Biochemist: Which surface of the copper(I)-binding protein from Rhizobiaceae does this helical minibinder cover?

The target is: MHRLFAIFLLLLPLPALAHDFKAGDLVIDHPKIVETPPGAKVAAGYLTVVNSGSVDDRLVAIESTAVPRVEMHASKIVDGVASMKQMTDGFAVPAGKTVGLGEDGTHAMFMDLDRQLKAGEKIDAVLVFEKAGRVNVVFNVEKRSAKKNESHEQH

The starting binder is: MKDDEEFLKVLEEAINLVEKGEFEKLRNYLLEVFKKKPNLVKFYEEYPDIIDAILFKQDKYTKKELKLLLSYLYKEVKESYEEKKKKKNQ

Co-folded model of the target and the binder:
């Protein structure tokens, strides 16, 4: 009996499900938060969405009980002036496309932190899609060097 | 690597300004750096959590916290630069 229970749990390939999250035709890949320095009040987060379907979607909110407020932002240079703008219309996920919250200066900002977030922690969150609805995900807190390896070391 | 070396010098001046308590000058200095040297904008994109705090959110932080953020940023950029330098020498 314990082996049937263990086989069923192990056959749910929990490690594979831990890095990918599905909502209909959407796959959310590698939600992560960069660990924070001492005293930081915000943390940057990133994820990739694969939309294999025929319907455009839009990530409109990120919610978490562990973090008081999460926003999506873009760091831009506009007319030679640095700025950061909140993506109040959300993050577009066009049909048939793979898009990254992390491309072109875009990111999630986990705000009003009351403690340091350290590598190895897991932060439960809900992604709210306009069409696909609410999707439970886990953001892994990672060292920033892991972020750099993903962004610039590809051939 | 030229960009890393250049930005490390920018951060050295930024830390100097924080140590002097010149936070308005710090914000204006970084804004001017990004305006005059667009090759460094990638660091704003790479470290939005820290650099946005320095540019636009200073009022949410104590002076000690702003010093800690800058010191952390310097360390992160320095370590990245040293790793690139080790790979080049191998």
């Amino acid at each position: 009996m314990h082996r049937l229970f263990a086989i069923f749990l192990l056959l749910l390939p929990l490690p594979a499900l831990a890095h990918d999250f599905k909502a209909g035709d959407l796959v959310i890949d590698h939600p992560k938060i960069v660990e924070t320095p001492p005293g930081a009040k915000v943390a940057a987060g990133y994820l990739t969405v694969v939309n294999s379907g025929s319907v455009d979607d839009r990530l409109v909110a990120i919610e978490s009980t562990a973090v008081p407020r999460v926003e999506m932002h873009a760091s831009k240079i506009v007319d030679g002036v640095a700025s950061m703008k909140q993506m109040t219309d959300g993050f577009a996920v066009p049909a048939g496309k793979t898009v990254g919250l992390g491309e072109d200066g875009t990111h999630a900002m986990f705000m009003d932190l009351d403690r340091q977030l350290k590598a190895g922690e897991k932060i439960d969150a809900v992604l709210v899609f306009e069409k696909a609805g609410r999707v439970n995900v886990v953001f892994n807190v990672e060292k920033r060097s892991a972020k750099k390896n993903e962004s610039h070391e590809q051939h | 690597m030229k960009d890393d070396e250049e930005f490390l010098k920018v951060l050295e001046e930024a830390i100097n300004l924080v140590e002097k308590g010149e936070f308005e000058k710090l914000r204006n200095y970084l804004l001017e750096v990004f305006k005059k040297k667009p090759n460094l904008v990638k660091f704003y994109e790479e470290y939005p959590d820290i650099i946005d705090a320095i540019l636009f959110k200073q009022d949410k932080y104590t002076k000690k916290e702003l010093k800690l953020l800058l010191s952390y940023l310097y360390k992160e950029v320095k370590e990245s630069y040293e790793e690139k330098k080790k790979k080049k020498n191998q």

Structural biologist: It covers strands bearing the target's Ile77, Met84 and His107, and loops bearing its Pro37, Lys41 and Arg144. Every structure and binding change here is computed, not measured. Each variant is compared with the template, the best design so far.

Biochemist: What does Asp49Ile + Asp52Leu do?

Structural biologist: In binder helix 4, Asp49 forms a salt bridge with target Arg144, and Asp52 rests against target Met84. The variant ranks far lower, with no reliable placement. Losing the bridge may contribute.

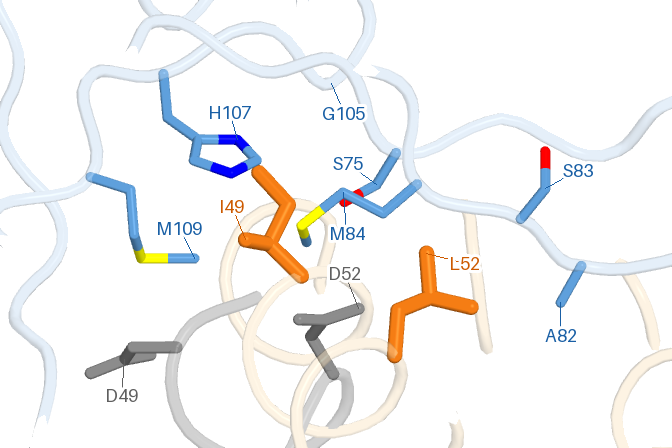
Asp49Ile + Asp52Leu overlaid on the template's pose near target Met84, His107 and Met109, with old side chains gray, new ones orange and target residues blue. Each close-up shows one of several predicted models, with close polar atoms joined by dashes; some don't hold up in repeat predictions, and the text doesn't count them.

Biochemist: And Asp49Ile + Asp52Phe?

Structural biologist: The same aspartates go, and predicted binding is reduced. The binder shifts, with Ile49 against target Val42 and Ala44, and Phe52 against target Met84 and Met109. These nonpolar contacts apparently cannot replace the salt bridge.

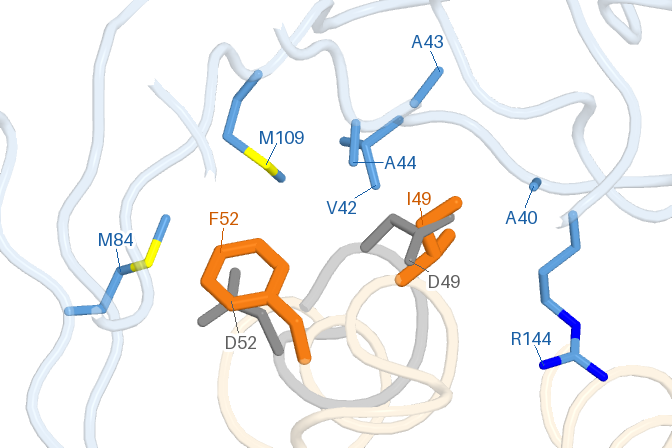
Asp49Ile + Asp52Phe with target Val42, Ala44, Met84, Met109 and Arg144.

Biochemist: What about Pro48Glu + Lys75Phe?

Structural biologist: Pro48, in helix 4, touches target His107; Lys75, in helix 5, has no lasting partner. This is expected to be a much weaker binder. It finds no dependable pose, so contacts cannot explain why.

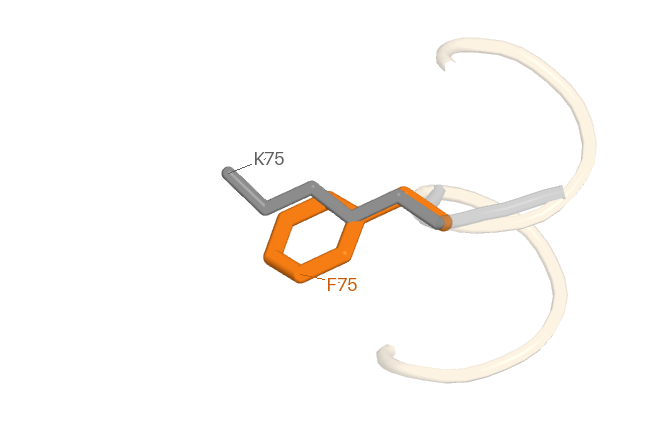
Lys75Phe overlaid on the template's pose, with no target residue near enough to draw.

Biochemist: How does Tyr47Ala + Tyr61Asp fare?

Structural biologist: Both tyrosines sit in loops. Tyr47 meets target Arg144 and Lys148; Tyr61 lies against target Ala40 and Lys41, hydrogen-bonding to the latter's backbone. Predicted binding is greatly reduced. The binder moves and neither replacement holds a contact, probably because both are too short.

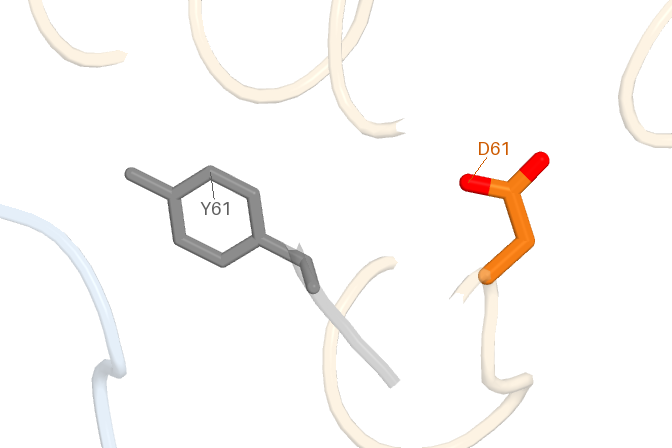
Tyr61Asp, with the old binder overlaid on the new pose and no target residue near enough to draw.

Biochemist: And Tyr47Trp + Ile50Arg?

Structural biologist: Tyr47 also hydrogen-bonds to target Lys148, while Ile50 in helix 4 grazes target Arg144. Predicted binding is essentially unchanged, so the template stays. Trp47 keeps Arg144 but loses Lys148. Arg50 reaches target Pro37, yet brings positive charge near Arg144. Gains and losses may cancel.

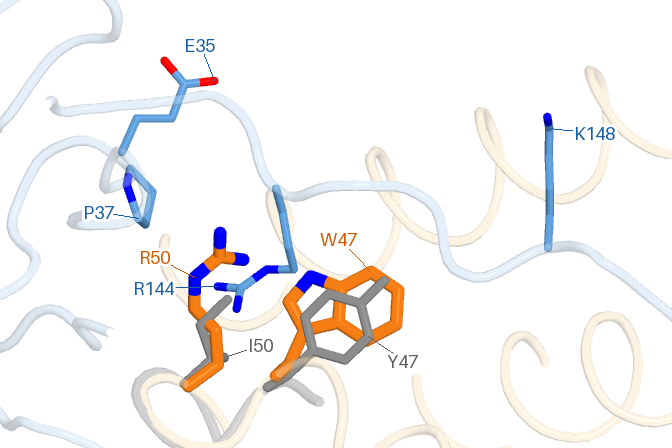
Tyr47Trp + Ile50Arg with target Glu35, Pro37, Arg144 and Lys148.

Biochemist: What comes of Pro48Glu + Glu65Asp?

Structural biologist: Pro48 adjoins target His107, and Glu65 in helix 5 pairs with target Lys41. The variant ranks lower. Asp65 keeps that salt bridge and Glu48 touches target Gly105 and His107, but the binder shifts. Perhaps position 48 tolerates charge poorly.

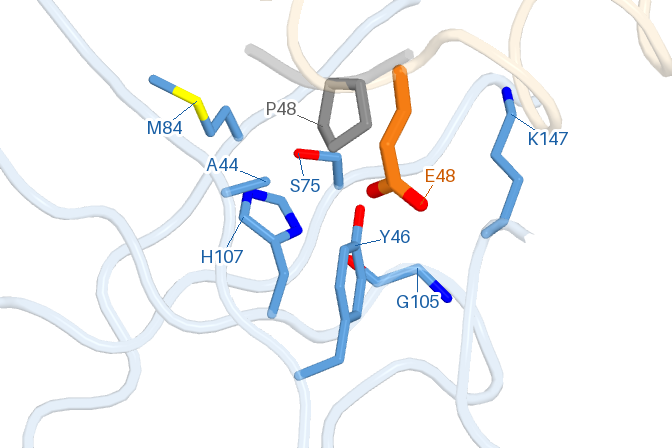
Pro48Glu with target Ser75, Gly105 and His107.

Biochemist: And Glu46Lys + Asp49Ile?

Structural biologist: Glu46, in helix 3, forms a salt bridge with target Lys148, as Asp49 does with target Arg144. Predicted binding is sharply reduced, and the placement is uncertain. Removing both acids and adding a lysine probably suits this positive patch badly.

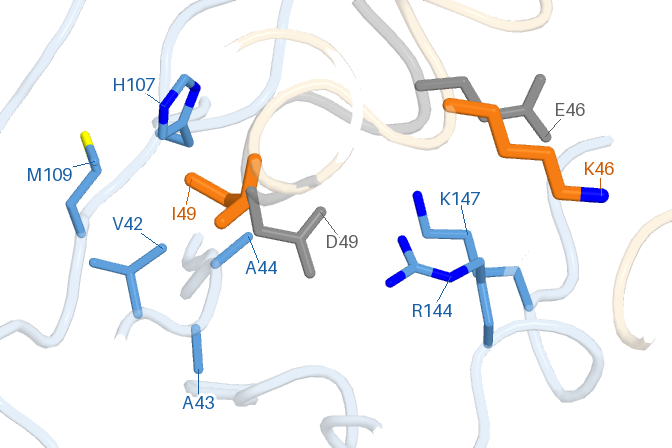
Glu46Lys + Asp49Ile with target Ala44, Arg144 and Lys147.

Biochemist: What does Asp52Asn + Leu68Lys give?

Structural biologist: Asp52 contacts target Met84, and Leu68 in helix 5 brushes target Pro38. A weaker binder is expected. Asn52 keeps Met84 and adds a hydrogen bond to target Ser75, while Lys68 still only brushes Pro38. These contacts don't explain the drop.

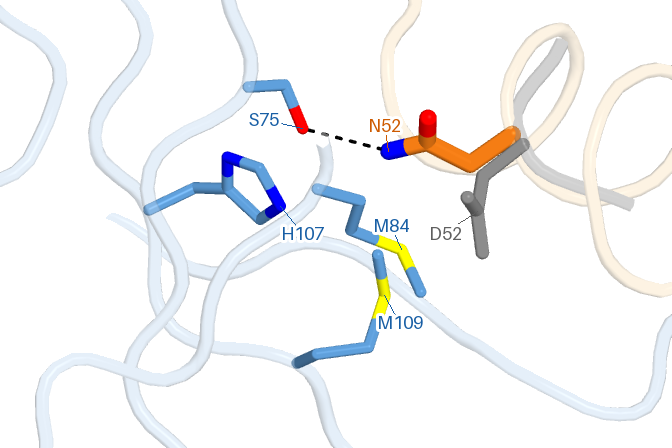
Asp52Asn with target Ser75, Met84, His107 and Met109.

Biochemist: And Asp49Ser + Lys60Arg?

Structural biologist: Asp49 pairs with target Arg144; Lys60, in helix 4, skims target Lys41. This ranks far lower. Ser49 touches target Ala43 and Ala44 but cannot form the bridge. Arg60 gains one with target Asp112, though it nears the target's like-charged Arg69. The new pairing seems a poor substitute.

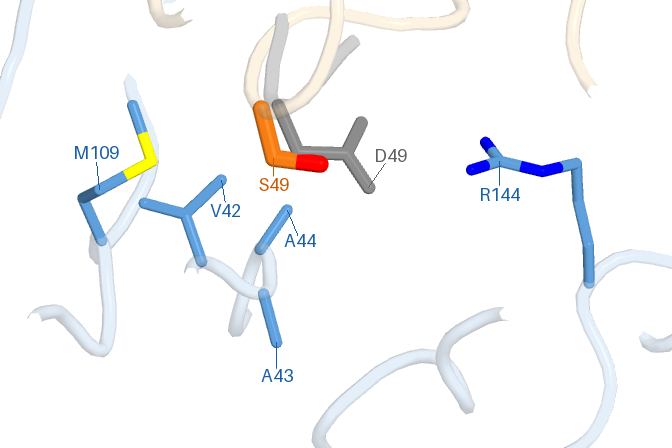
Asp49Ser with target Ala43, Ala44 and Arg144.

Biochemist: How about Phe34Tyr + Tyr72Leu?

Structural biologist: Phe34 in helix 2 meets target Ala82, and Tyr72 in helix 5 covers target Pro37. Predicted binding is much reduced. Tyr34 moves to target Ile77 and Leu72 retains Pro37, but binder Tyr61 and Leu69 lose target Ala40. The hold on that loop may loosen.

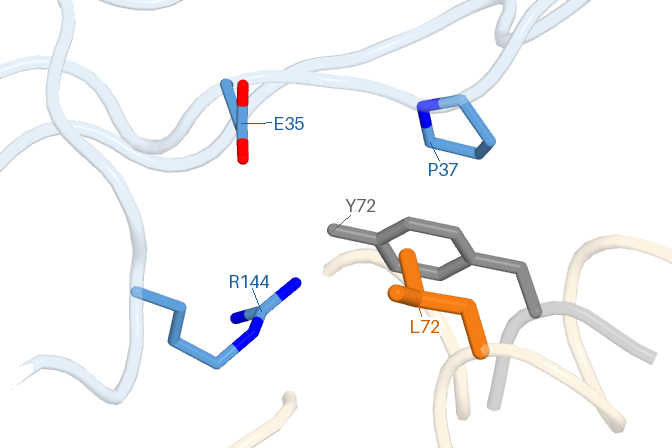
Tyr72Leu with target Glu35, Pro37 and Arg144.

Biochemist: And Phe56Ser + Leu68Ala?

Structural biologist: Phe56, in helix 4, lies across target Ala82 and Ser83, while Leu68 grazes target Pro38. The variant is expected to be a weaker binder. Ser56 scarcely reaches target Met84, and Ala68 has no stable partner. Losing the ring's broad surface is the likely cost.

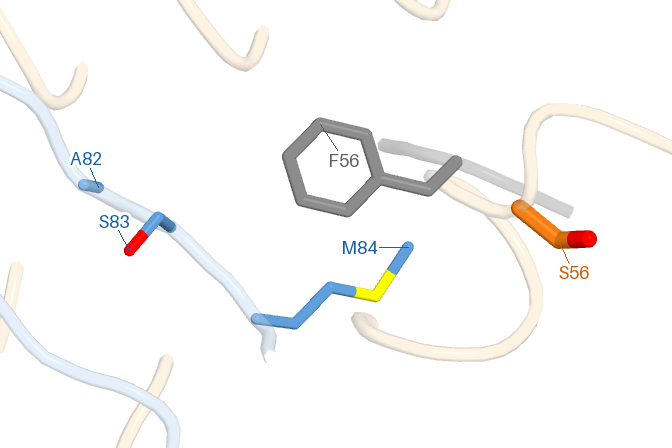
Phe56Ser with target Ala82, Ser83 and Met84.

Biochemist: What happens with Asp49Ile + Gln58Pro?

Structural biologist: Asp49 bridges to target Arg144; Gln58, in helix 4, makes no consistent contact. It ranks far lower, without a trustworthy pose. The bridge is sacrificed again, and proline may also disturb the helix.

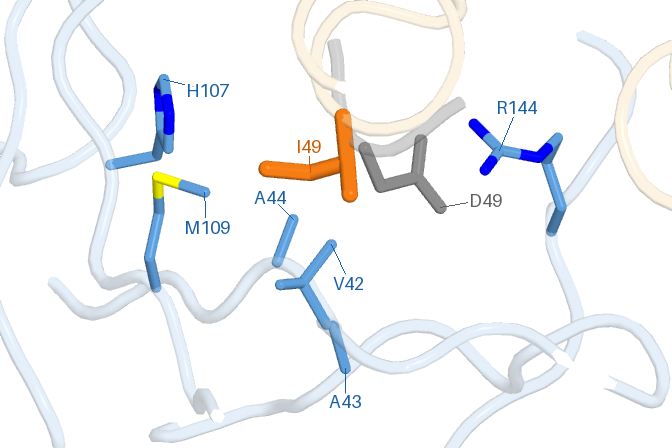
Asp49Ile with target Val42, Ala44 and Arg144.

Biochemist: And Pro48Met + Lys57Phe?

Structural biologist: Pro48 touches target His107, while Lys57 in helix 4 has no regular partner. Predicted binding is improved, and this becomes the template. The binder shifts, with Met48 against target Ser75 and Gly105, and Phe57 against target Met84 and Met111. Rings pair well with methionine, so Phe57 plausibly helps, though neither edit is isolated.

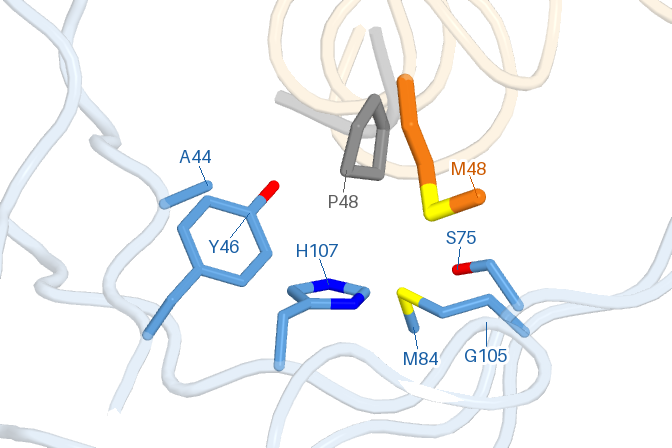
Pro48Met with target Ser75, Gly105 and His107.

Biochemist: What about Tyr44Phe + Asp52Ile?

Structural biologist: In this template, Tyr44 of helix 3 contacts target Ile77 and Ala82, and Asp52 hydrogen-bonds to target Ser75. The variant is expected to be a stronger binder, so both edits carry forward. Phe44 lies along target Ser75, Lys76 and Ile77, Ile52 meets target Met109, and binder Phe57 gains target Val42. The pair probably extends the nonpolar contact. Leucine and phenylalanine at 52 ranked lower, but both came with the loss of Asp49.

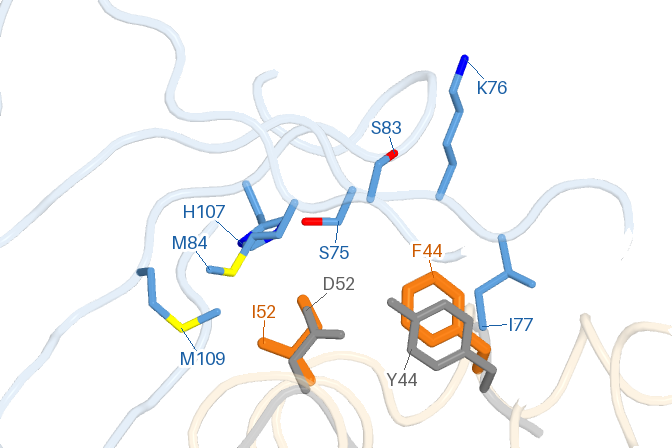
Tyr44Phe + Asp52Ile with target Ser75, Lys76, Ile77 and Met109.

Biochemist: And Met48Gln + Phe56Val?

Structural biologist: Met48 now rests on target His107, and Phe56 spans target Ala82, Ser83 and Met84. Predicted binding is greatly reduced. Gln48 only grazes its neighbours, Val56 keeps just Met84, and binder Ile52 loses target Met109. A more polar residue and a smaller one probably leave the surface poorly covered.

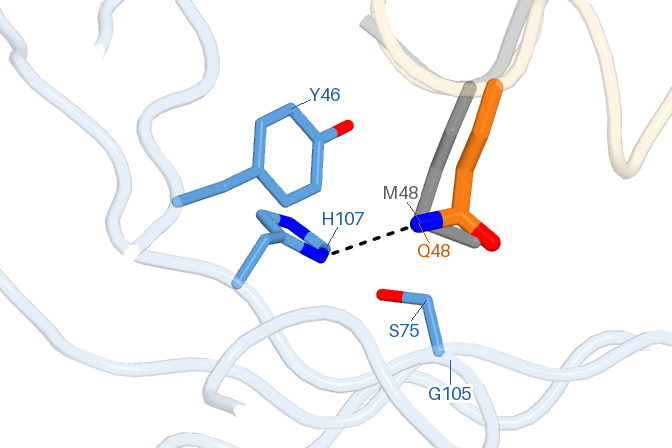
Met48Gln with target Tyr46, Ser75, Gly105 and His107.

Biochemist: Which design is best overall?

Structural biologist: The one carrying Tyr44Phe + Pro48Met + Asp52Ile + Lys57Phe. It ranks far higher than the start, and its interface is confidently predicted.

Its sequence is: MKDDEEFLKVLEEAINLVEKGEFEKLRNYLLEVFKKKPNLVKFFEEYMDIIIAILFFQDKYTKKELKLLLSYLYKEVKESYEEKKKKKNQ

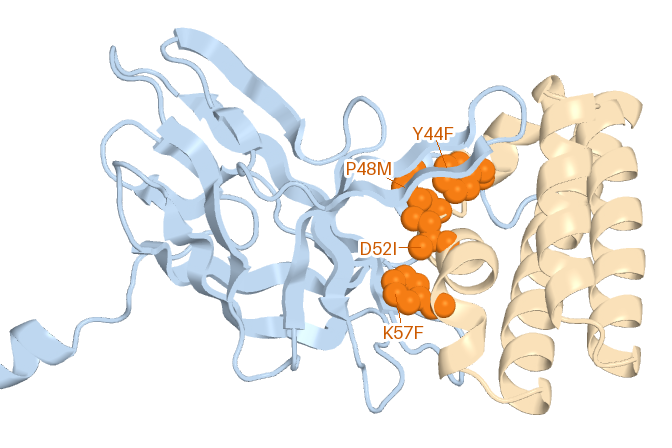
The final complex, with the target pale blue, the binder pale orange and side chains that differ from the start as orange spheres.

Biochemist: So what does this target want from a binder?

Structural biologist: The predictions favor nonpolar side chains over its strands: binder Phe44 at target Ile77, Met48 at His107, Ile52 at Met109, and the rings of Phe56 and Phe57 around Met84. For the target's loops, they favor keeping binder Tyr61 at Ala40 and Lys41, Tyr72 at Pro37, an aromatic residue at 47 beside Arg144, and the acids Asp49 and Glu65 paired with Arg144 and Lys41.

They argue against glutamate or glutamine at binder position 48, shrinking the rings at 56, 61 or 72, and above all replacing Asp49, since every variant lacking it ranks lower. All edits come in pairs, so each position's role remains an inference.